The target was a DUF4890 domain-containing protein from Chitinophaga, possibly just one domain of it. Its site was a largely helical surface with a short loop, and the binder was an antibody Fv. All structures and binding effects here were computed rather than measured, and they may be mistaken.

Target sequence: MVLKTKTRPAFLAAFLMLITFAASAQNKAILKDSTPEQLAKMQTEWMQEKLGLSTTQTAQVYDVNLQYARKNAPLLQSTAGKRSRFKKLKALQEEKLAALGKILDADQYKNYEALRKQMLNSIKESRK

Starting Fv: VH: QVQLVESGGGVVQPGGSLRLSCAASGFTFSDSALHWVRQVPGKGLEWVAIILQEIGKEYYADSVQGRFTISRDNSKKTLFLRMNSLRAEDTAVYYCAKDLQGSLAIAYWGQGTLVTVSS VL: DIQMTQSPSTLSASVGDRVTITCRASQGIKNELAWYQQKPGKAPKLLIYKASNLQSGVPSRFSGSGSGTEFTLTITSLQPEDFATYYCQQDYNGGTFGQGTKVEIK

Folding the sequences together gives this model.
């Protein structure tokens, strides 16, 4: 199997961290055009591939991803100021990480955090 | 109030095919992981297949991989098992089953449907 | 598939006895283990999930313990209705069952 360096799968996993930055029009369209169920599915498939989720973890991670995609949706559609939305989305992301910590083992959680950080840094570099 | 009702069992020759159906009610069907489990009369339980929620990932026991297909129709609230290339060892009662919220443990079972593969 | 081995295969006991059934996994499954009770002609009934959580409606005389590869179901005071066959199931990867333990009246 050839490992490919793709921005799409890693990009999808970082969606919640990117909503507060001045992202490209394409990135904003993906977030706006996807239902919470579609976002949760994409995030879960990426996590399954990258973290090696068990059958049970895949089901549990999907439920968490869906829960937070639904909570994030009104904030993504809001006309409120960027600072207010960022603060709320950041708080939801912290809650989500805590929920995932109950499902992922220590190595999986560490890898998940590393992948999120790499994606965030990659997005920052691409916007410069 | 969860109900699972299997149908489609019967007698079939080796190498034949059957499709089992499971009508579900009393829960949000699309939010549930669903299972097929079989049991030879007088013998132990054997896992057959799992299909996850709307993500729809399918998992199969080694003994049926490549021969059986689990699927679901969320609009009809129906779970299916298509069984191809049937063998004598596939003779069993087949149960439709539903997970427990937050776990893949099986909280709800149907009554079962008998499949007999006889030469 | 992860293999699940129960012991003993058959156990004779009297009402009031403390009964212990063990289940061993061929590899680590963390706490993702369930216990079921089955009586002849009936579908299985969930007793314990995630190794130690008692399912709603199950009497408190049932308990589960263990993690990793070794797990135990305990009935602290066997009742007449507890004579049945008991199965463990891992649900970490797939859903493999143990071969069962029949608990019989002595």
């Amino acid at each position: 199997m050839v490992l490919k360096t793709k921005t799409r799968p890693a990009f999808l996993a970082a969606f919640l961290m990117l909503i507060t930055f001045a992202a490209s029009a394409q990135n904003k369209a993906i977030l706006k055009d996807s239902t919470p169920e579609q976002l949760a599915k994409m995030q879960t498939e990426w996590m399954q591939e990258k973290l090696g989720l068990s059958t049970t973890q895949t089901a549990q991670v999907y439920d968490v991803n869906l829960q937070y995609a639904r909570k994030n949706a009104p904030l993504l559609q809001s006309t409120a100021g960027k600072r207010s939305r960022f603060k709320k989305l950041k708080a939801l992301q912290e809650e989500k990480l805590a929920a995932l910590g109950k499902i992922l083992d220590a190595d999986q959680y560490k890898n998940y955090e590393a992948l999120r950080k790499q994606m965030l840094n990659s997005i920052k570099e691409s916007r410069k | 109030q969860v109900q699972l009702v299997e149908s489609g069992g019967g007698v079939v020759q080796p190498g034949g095919s059957l499709r089992l159906s499971c009508a579900a009610s009393g829960f949000t069907f699309s939010d549930s992981a669903l299972h097929w489990v079989r049991q030879v009369p007088g013998k132990g339980l054997e896992w057959v297949a799992i299909i996850l929620q709307e993500i729809g990932k399918e998992y199969y026991a080694d003994s049926v991989q490549g021969r059986f297909t689990i699927s679901r129709d969320n609009s009809k609230k129906t779970l299916f098992l298509r069984m191809n290339s049937l063998r004598a060892e596939d003779t069993a009662v087949y149960y439709c089953a539903k997970d427990l919220q937050g776990s893949l443990a099986i909280a709800y079972w149907g009554q079962g449907t008998l499949v007999t593969v006889s030469s | 598939d992860i293999q699940m081995t129960q012991s003993p295969s058959t156990l004779s006991a009297s009402v009031g006895d403390r009964v212990t059934i063990t289940c061993r996994a061929s590899q680590g499954i963390k706490n993702e283990l369930a216990w079921y009770q089955q009586k002849p002609g009936k579908a299985p009934k969930l007793l314990i999930y995630k190794a130690s959580n008692l399912q709603s409606g199950v009497p408190s005389r049932f308990s589960g313990s263990g993690s990793g590869t070794e797990f135990t179901l305990t009935i602290t005071s066997l009742q007449p209705e507890d004579f049945a066959t008991y199965y463990c199931q891992q649900d970490y990867n797939g859903g493999t069952f143990g071969q069962g333990t029949k608990v019989e009246i002595k």

Numbering ran sequentially along each chain. Every candidate was built on and compared with the reference, the best design so far. At the start, CDR-L3 hydrogen-bonded to target S54, T55 and T56, while CDR-H2 lay against the neighbouring helices.

The first candidate carried heavy-chain L52E, in CDR-H2, where leucine had rested against target T58 and A59. Computed binding went down sharply, and no reliable pose emerged. A carboxylate was probably costly to bury against the methyl groups of threonine and alanine.

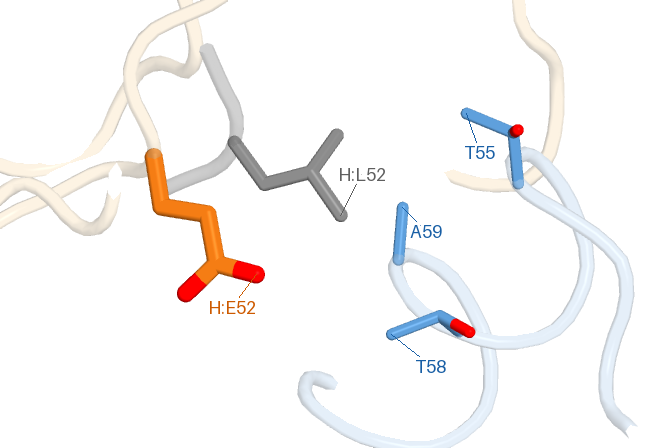
Heavy-chain L52E, laid onto the reference pose near target T55, T58 and A59, with the old side chain gray, the new one orange and the target's residues blue. Each close-up shows one of several predicted models, with close polar atoms joined by dashes; a bond that most other predictions lack is treated as absent in the text.

Light-chain K50R replaced a CDR-L2 lysine that only grazed target Q60. Computed binding stayed about level, and the reference was retained. Arginine also just brushed Q60, and although some contacts shifted elsewhere, trading one positive side chain for another at the rim seemed to matter little.

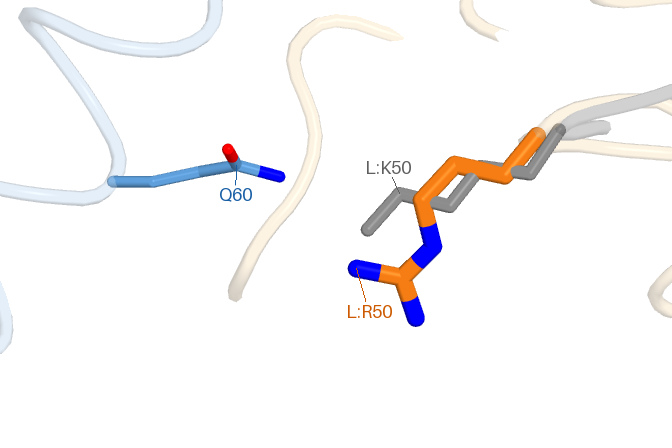
Light-chain K50R beside target Q60.

Next came heavy-chain Y59T/L104N. The CDR-H2 tyrosine had hydrogen-bonded to target Q48 and leaned on T55, and the CDR-H3 leucine had covered target T55 and T56. The pair was predicted to bind far worse and could not be placed with confidence. Both mutations removed nonpolar surface around target T55, a plausible cause, but their effects could not be separated.

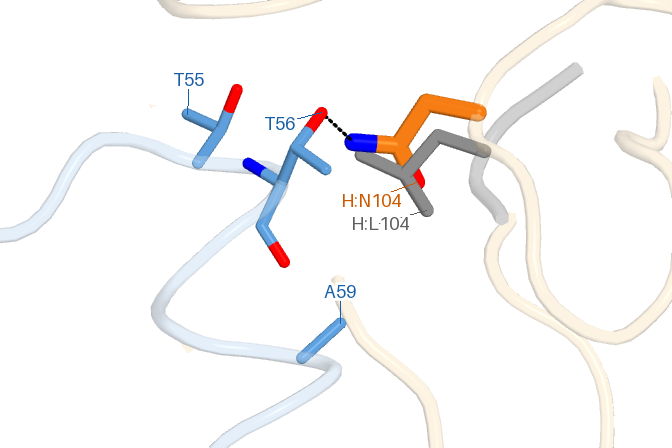
Heavy-chain L104N near target T55, T56 and A59.

Heavy-chain L52Y put an aromatic ring in place of the leucine on target T58 and A59. Computed binding fell steeply, leaving no dependable pose. The ring may have been too large and rigid for the space.

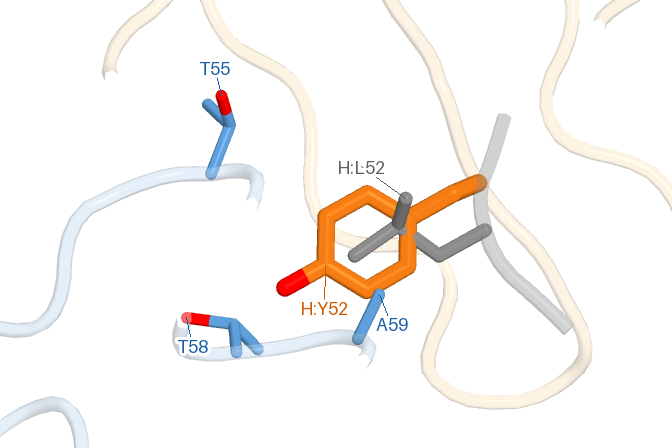
Heavy-chain L52Y near target T55, T58 and A59.

In CDR-L3, light-chain G94N added a side chain to a glycine whose backbone hydrogen-bonded to target T55. This candidate was predicted to bind worse, and its placement was uncertain. Glycine tolerates tight spaces and unusual backbone angles, either of which the loop may have needed.

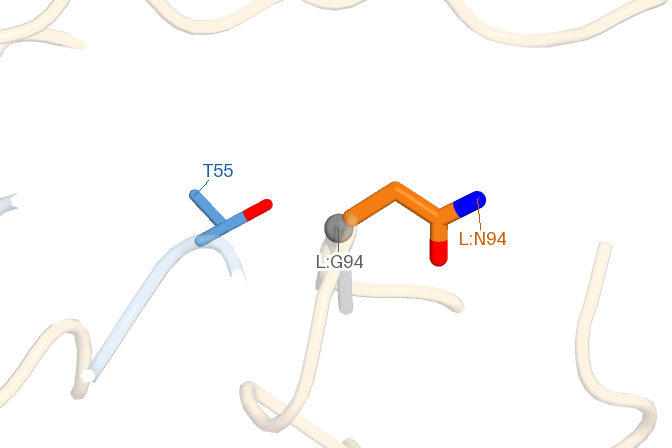
Light-chain G94N beside target T55.

Heavy-chain L52A cut the leucine touching target T58 and A59 back to a methyl group. Computed binding went down by a large margin, with no trustworthy pose. Alanine was presumably too short to reach the helix.

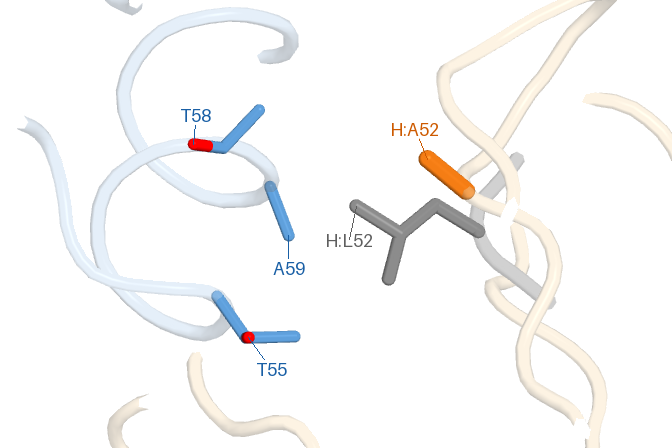
Heavy-chain L52A near target T55, T58 and A59.

Heavy-chain L52V offered target T58 and A59 a branched side chain one carbon smaller than leucine. It was predicted to bind worse, though the drop was milder than with the other replacements, and the pose was again unsettled. Valine probably preserved some hydrophobic contact but lacked leucine's reach.

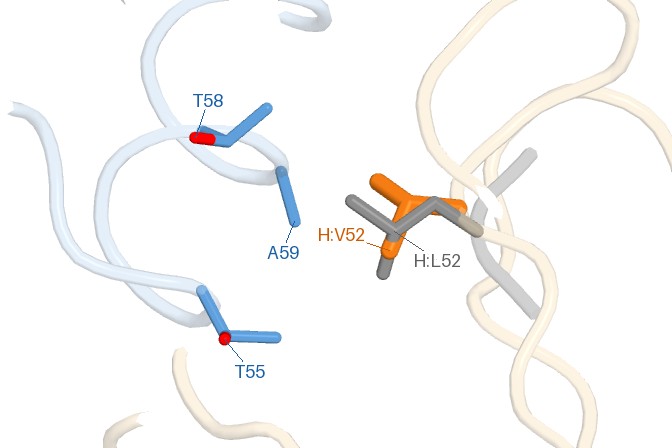
Heavy-chain L52V near target T55, T58 and A59.

Heavy-chain I55S/Y59F altered an isoleucine that lay on target T44 and E45, along with the tyrosine that met target Q48 and T55. Computed binding dropped heavily, and no convincing pose was found. Serine gave up hydrophobic bulk and phenylalanine gave up a hydrogen-bonding hydroxyl; this candidate alone could not show which mattered.

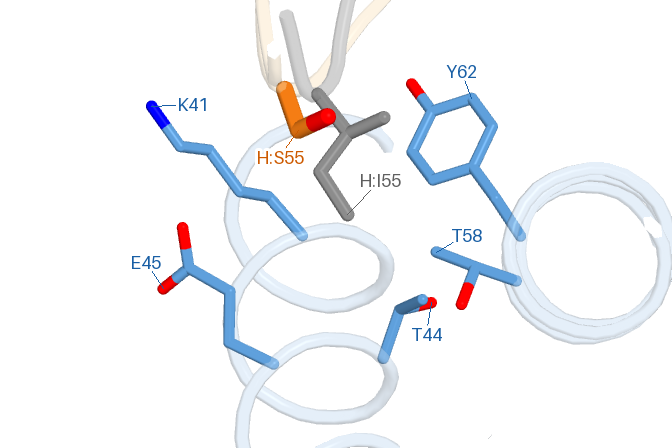
Heavy-chain I55S, laid onto the reference pose near target T44, E45 and Y62.

Light-chain Y92H changed a CDR-L3 tyrosine that sat against target S54 and made backbone hydrogen bonds with S54, T55 and T56. Computed binding went up, and this became the reference. Histidine kept the packing on target S54 and the backbone bond to T55, though not the other bonds. Meanwhile, light-chain E32 gained a hydrogen bond to target S54, light-chain D91 paired backbones with target T56, and heavy-chain L104 reached target A59. The smaller ring may have let neighbouring residues settle closer.

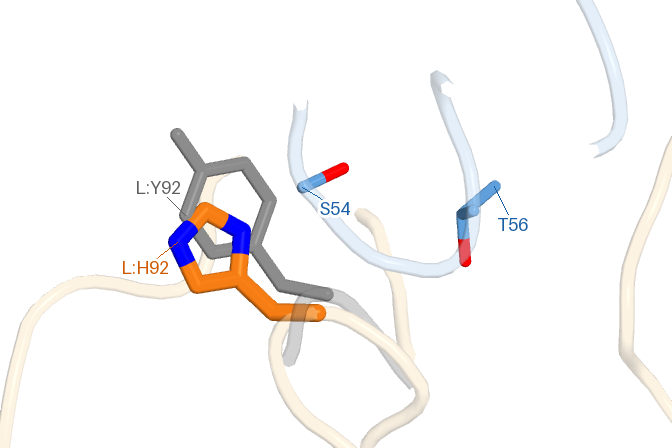
Light-chain Y92H near target S54 and T56.

Heavy-chain E54R/Y59F combined two CDR-H2 mutations. The glutamate had rested on target Y62, and the tyrosine had contacted target Q48 and T55. The candidate was predicted to bind better, so both mutations were carried forward. Arginine stayed on target Y62 and formed a salt bridge with D63, while phenylalanine remained on target T55 without the bond to Q48. Heavy-chain L52 gained contact with target T55, and heavy-chain Q53 lost its hold on target A59 and Y62.

Swapping a negative charge for a positive one near target D63 was a likely benefit, although neither mutation was tested alone. The tyrosine hydroxyl appeared dispensable here, which cast suspicion on I55S in the earlier pair.

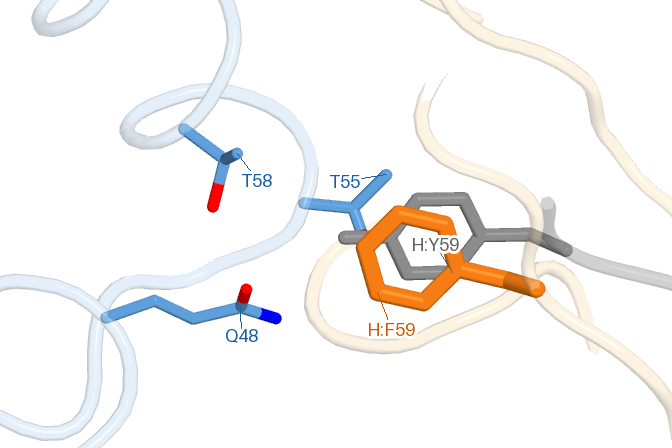
Heavy-chain Y59F near target Q48, T55 and T58.

Heavy-chain A107G removed the methyl group from a CDR-H3 alanine that had no persistent contact with the target. Computed binding rose, making this the new reference. Glycine made no lasting contact either, so the contacts did not explain the gain; an indirect effect on loop shape was possible.

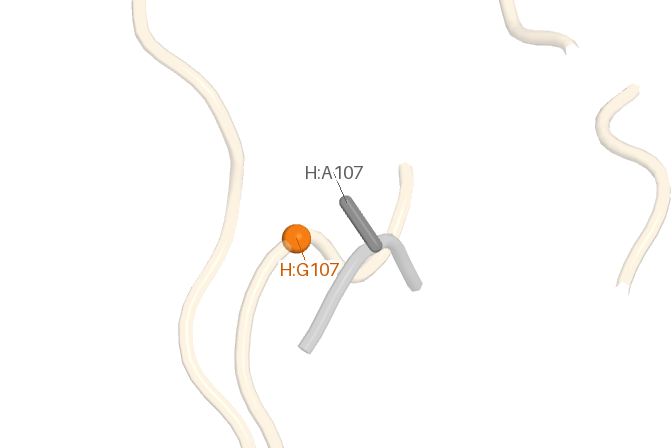
Heavy-chain A107G, with no target residue close enough to be drawn.

Heavy-chain F59L replaced the ring that now lay across target T55 and T58. The candidate was predicted to bind much worse and had no well-defined pose. Since leucine is also hydrophobic, the position probably needed the breadth and flatness of an aromatic ring.

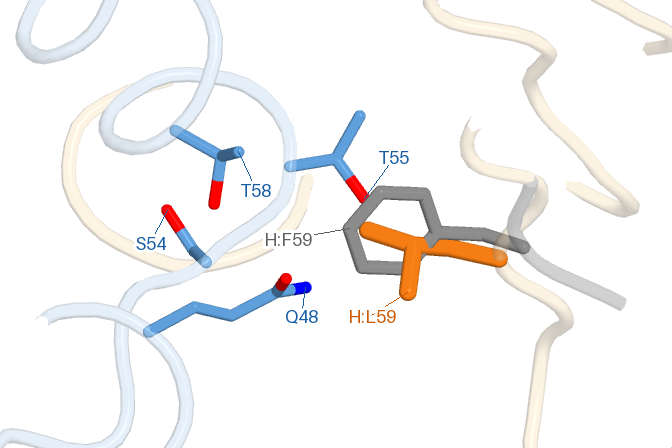
Heavy-chain F59L near target Q48, S54, T55 and T58.

Heavy-chain I55D placed an acid where isoleucine touched target T44 and Y62. Computed binding went down. Aspartate lost that packing and made only a backbone hydrogen bond to target K41. Heavy-chain Q53 regained contacts with target A59, Y62 and D63, but heavy-chain R54 lost its salt bridge and heavy-chain L52 left target T55. The isoleucine had likely helped seat CDR-H2, consistent with the result for the serine-containing pair.

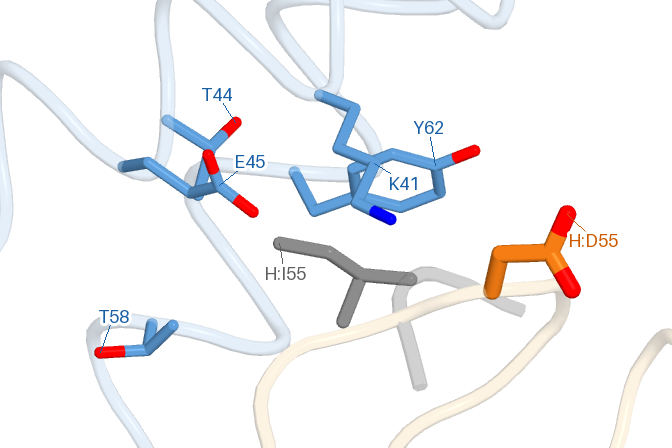
Heavy-chain I55D near target K41, T44, E45 and Y62.

Light-chain G94N was then applied to the current reference, in which the glycine backbone still bonded to target T55. Once more it was predicted to bind worse. This time a pose was available, showing that asparagine kept the backbone bond and added a side-chain hydrogen bond to the same threonine. The added bond may not have repaid the cost of crowding or straining the loop.

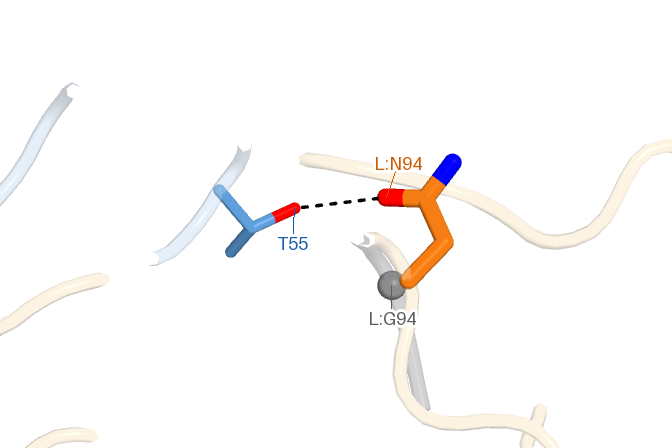
Light-chain G94N next to target T55.

Another candidate joined heavy-chain F59K with light-chain N93P. The phenylalanine had covered target T55 and T58, while the asparagine had touched target S54 and hydrogen-bonded to both the backbone and side chain of T55. Computed binding went far down, with no credible pose. Lysine put a charge where a ring had packed, and proline removed the side-chain amide and constrained CDR-L3. Either could have been responsible.

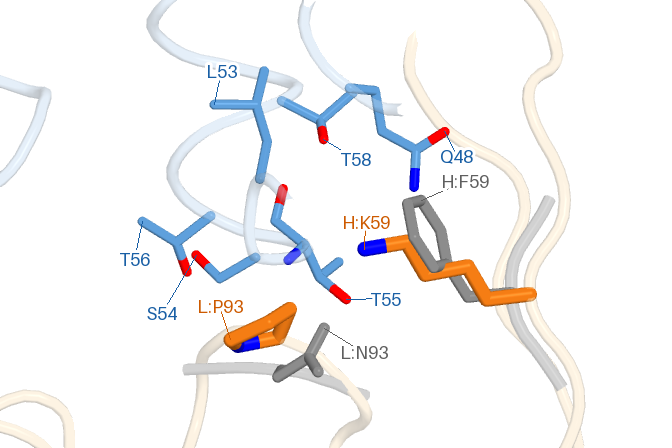
Heavy-chain F59K and light-chain N93P, laid onto the reference pose near target S54, T55, T56 and T58.

The best design overall carried heavy-chain E54R/Y59F/A107G and light-chain Y92H. It was predicted to bind far better than the starting Fv, with moderate confidence in the modelled interface.

Final Fv: VH: QVQLVESGGGVVQPGGSLRLSCAASGFTFSDSALHWVRQVPGKGLEWVAIILQRIGKEFYADSVQGRFTISRDNSKKTLFLRMNSLRAEDTAVYYCAKDLQGSLAIGYWGQGTLVTVSS VL: DIQMTQSPSTLSASVGDRVTITCRASQGIKNELAWYQQKPGKAPKLLIYKASNLQSGVPSRFSGSGSGTEFTLTITSLQPEDFATYYCQQDHNGGTFGQGTKVEIK

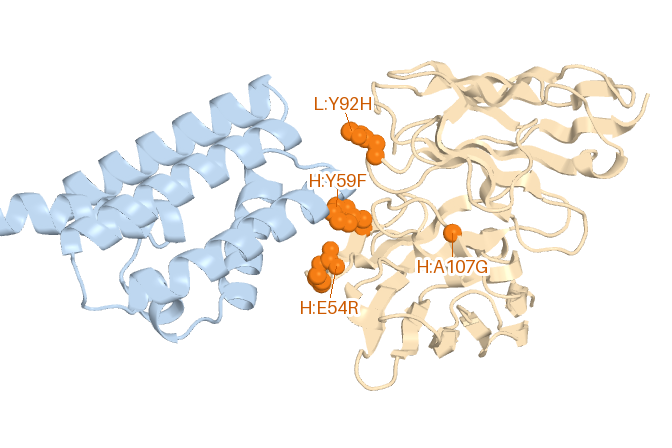
The final complex, with the target pale blue, the binder pale orange and the side chains that differ from the start as orange spheres.

The predictions favored a binder centred on target S54, T55 and T56, held by hydrogen bonds from light-chain residues 91 to 94, mostly through their backbones. Histidine was preferred to tyrosine at light-chain 92 and glycine to asparagine at 94, while N93 supplied side-chain bonds to target T55.

Around this polar core, they favored closely fitted hydrophobic side chains: heavy-chain L52 on target T55, T58 and A59, an aromatic ring at heavy-chain 59 on target T55 and T58, and heavy-chain I55 on target T44 and Y62. Heavy-chain L104 covered target T55 and T56, though it was never varied alone. The best design also had arginine at heavy-chain 54, facing target D63, and glycine at heavy-chain 107, which helped for reasons the contacts did not reveal.

The changes to avoid, by these predictions, were putting charged or small polar side chains at the hydrophobic positions, making heavy-chain 52 larger or smaller, removing the ring at heavy-chain 59, and giving up the light-chain 94 glycine for an extra hydrogen bond.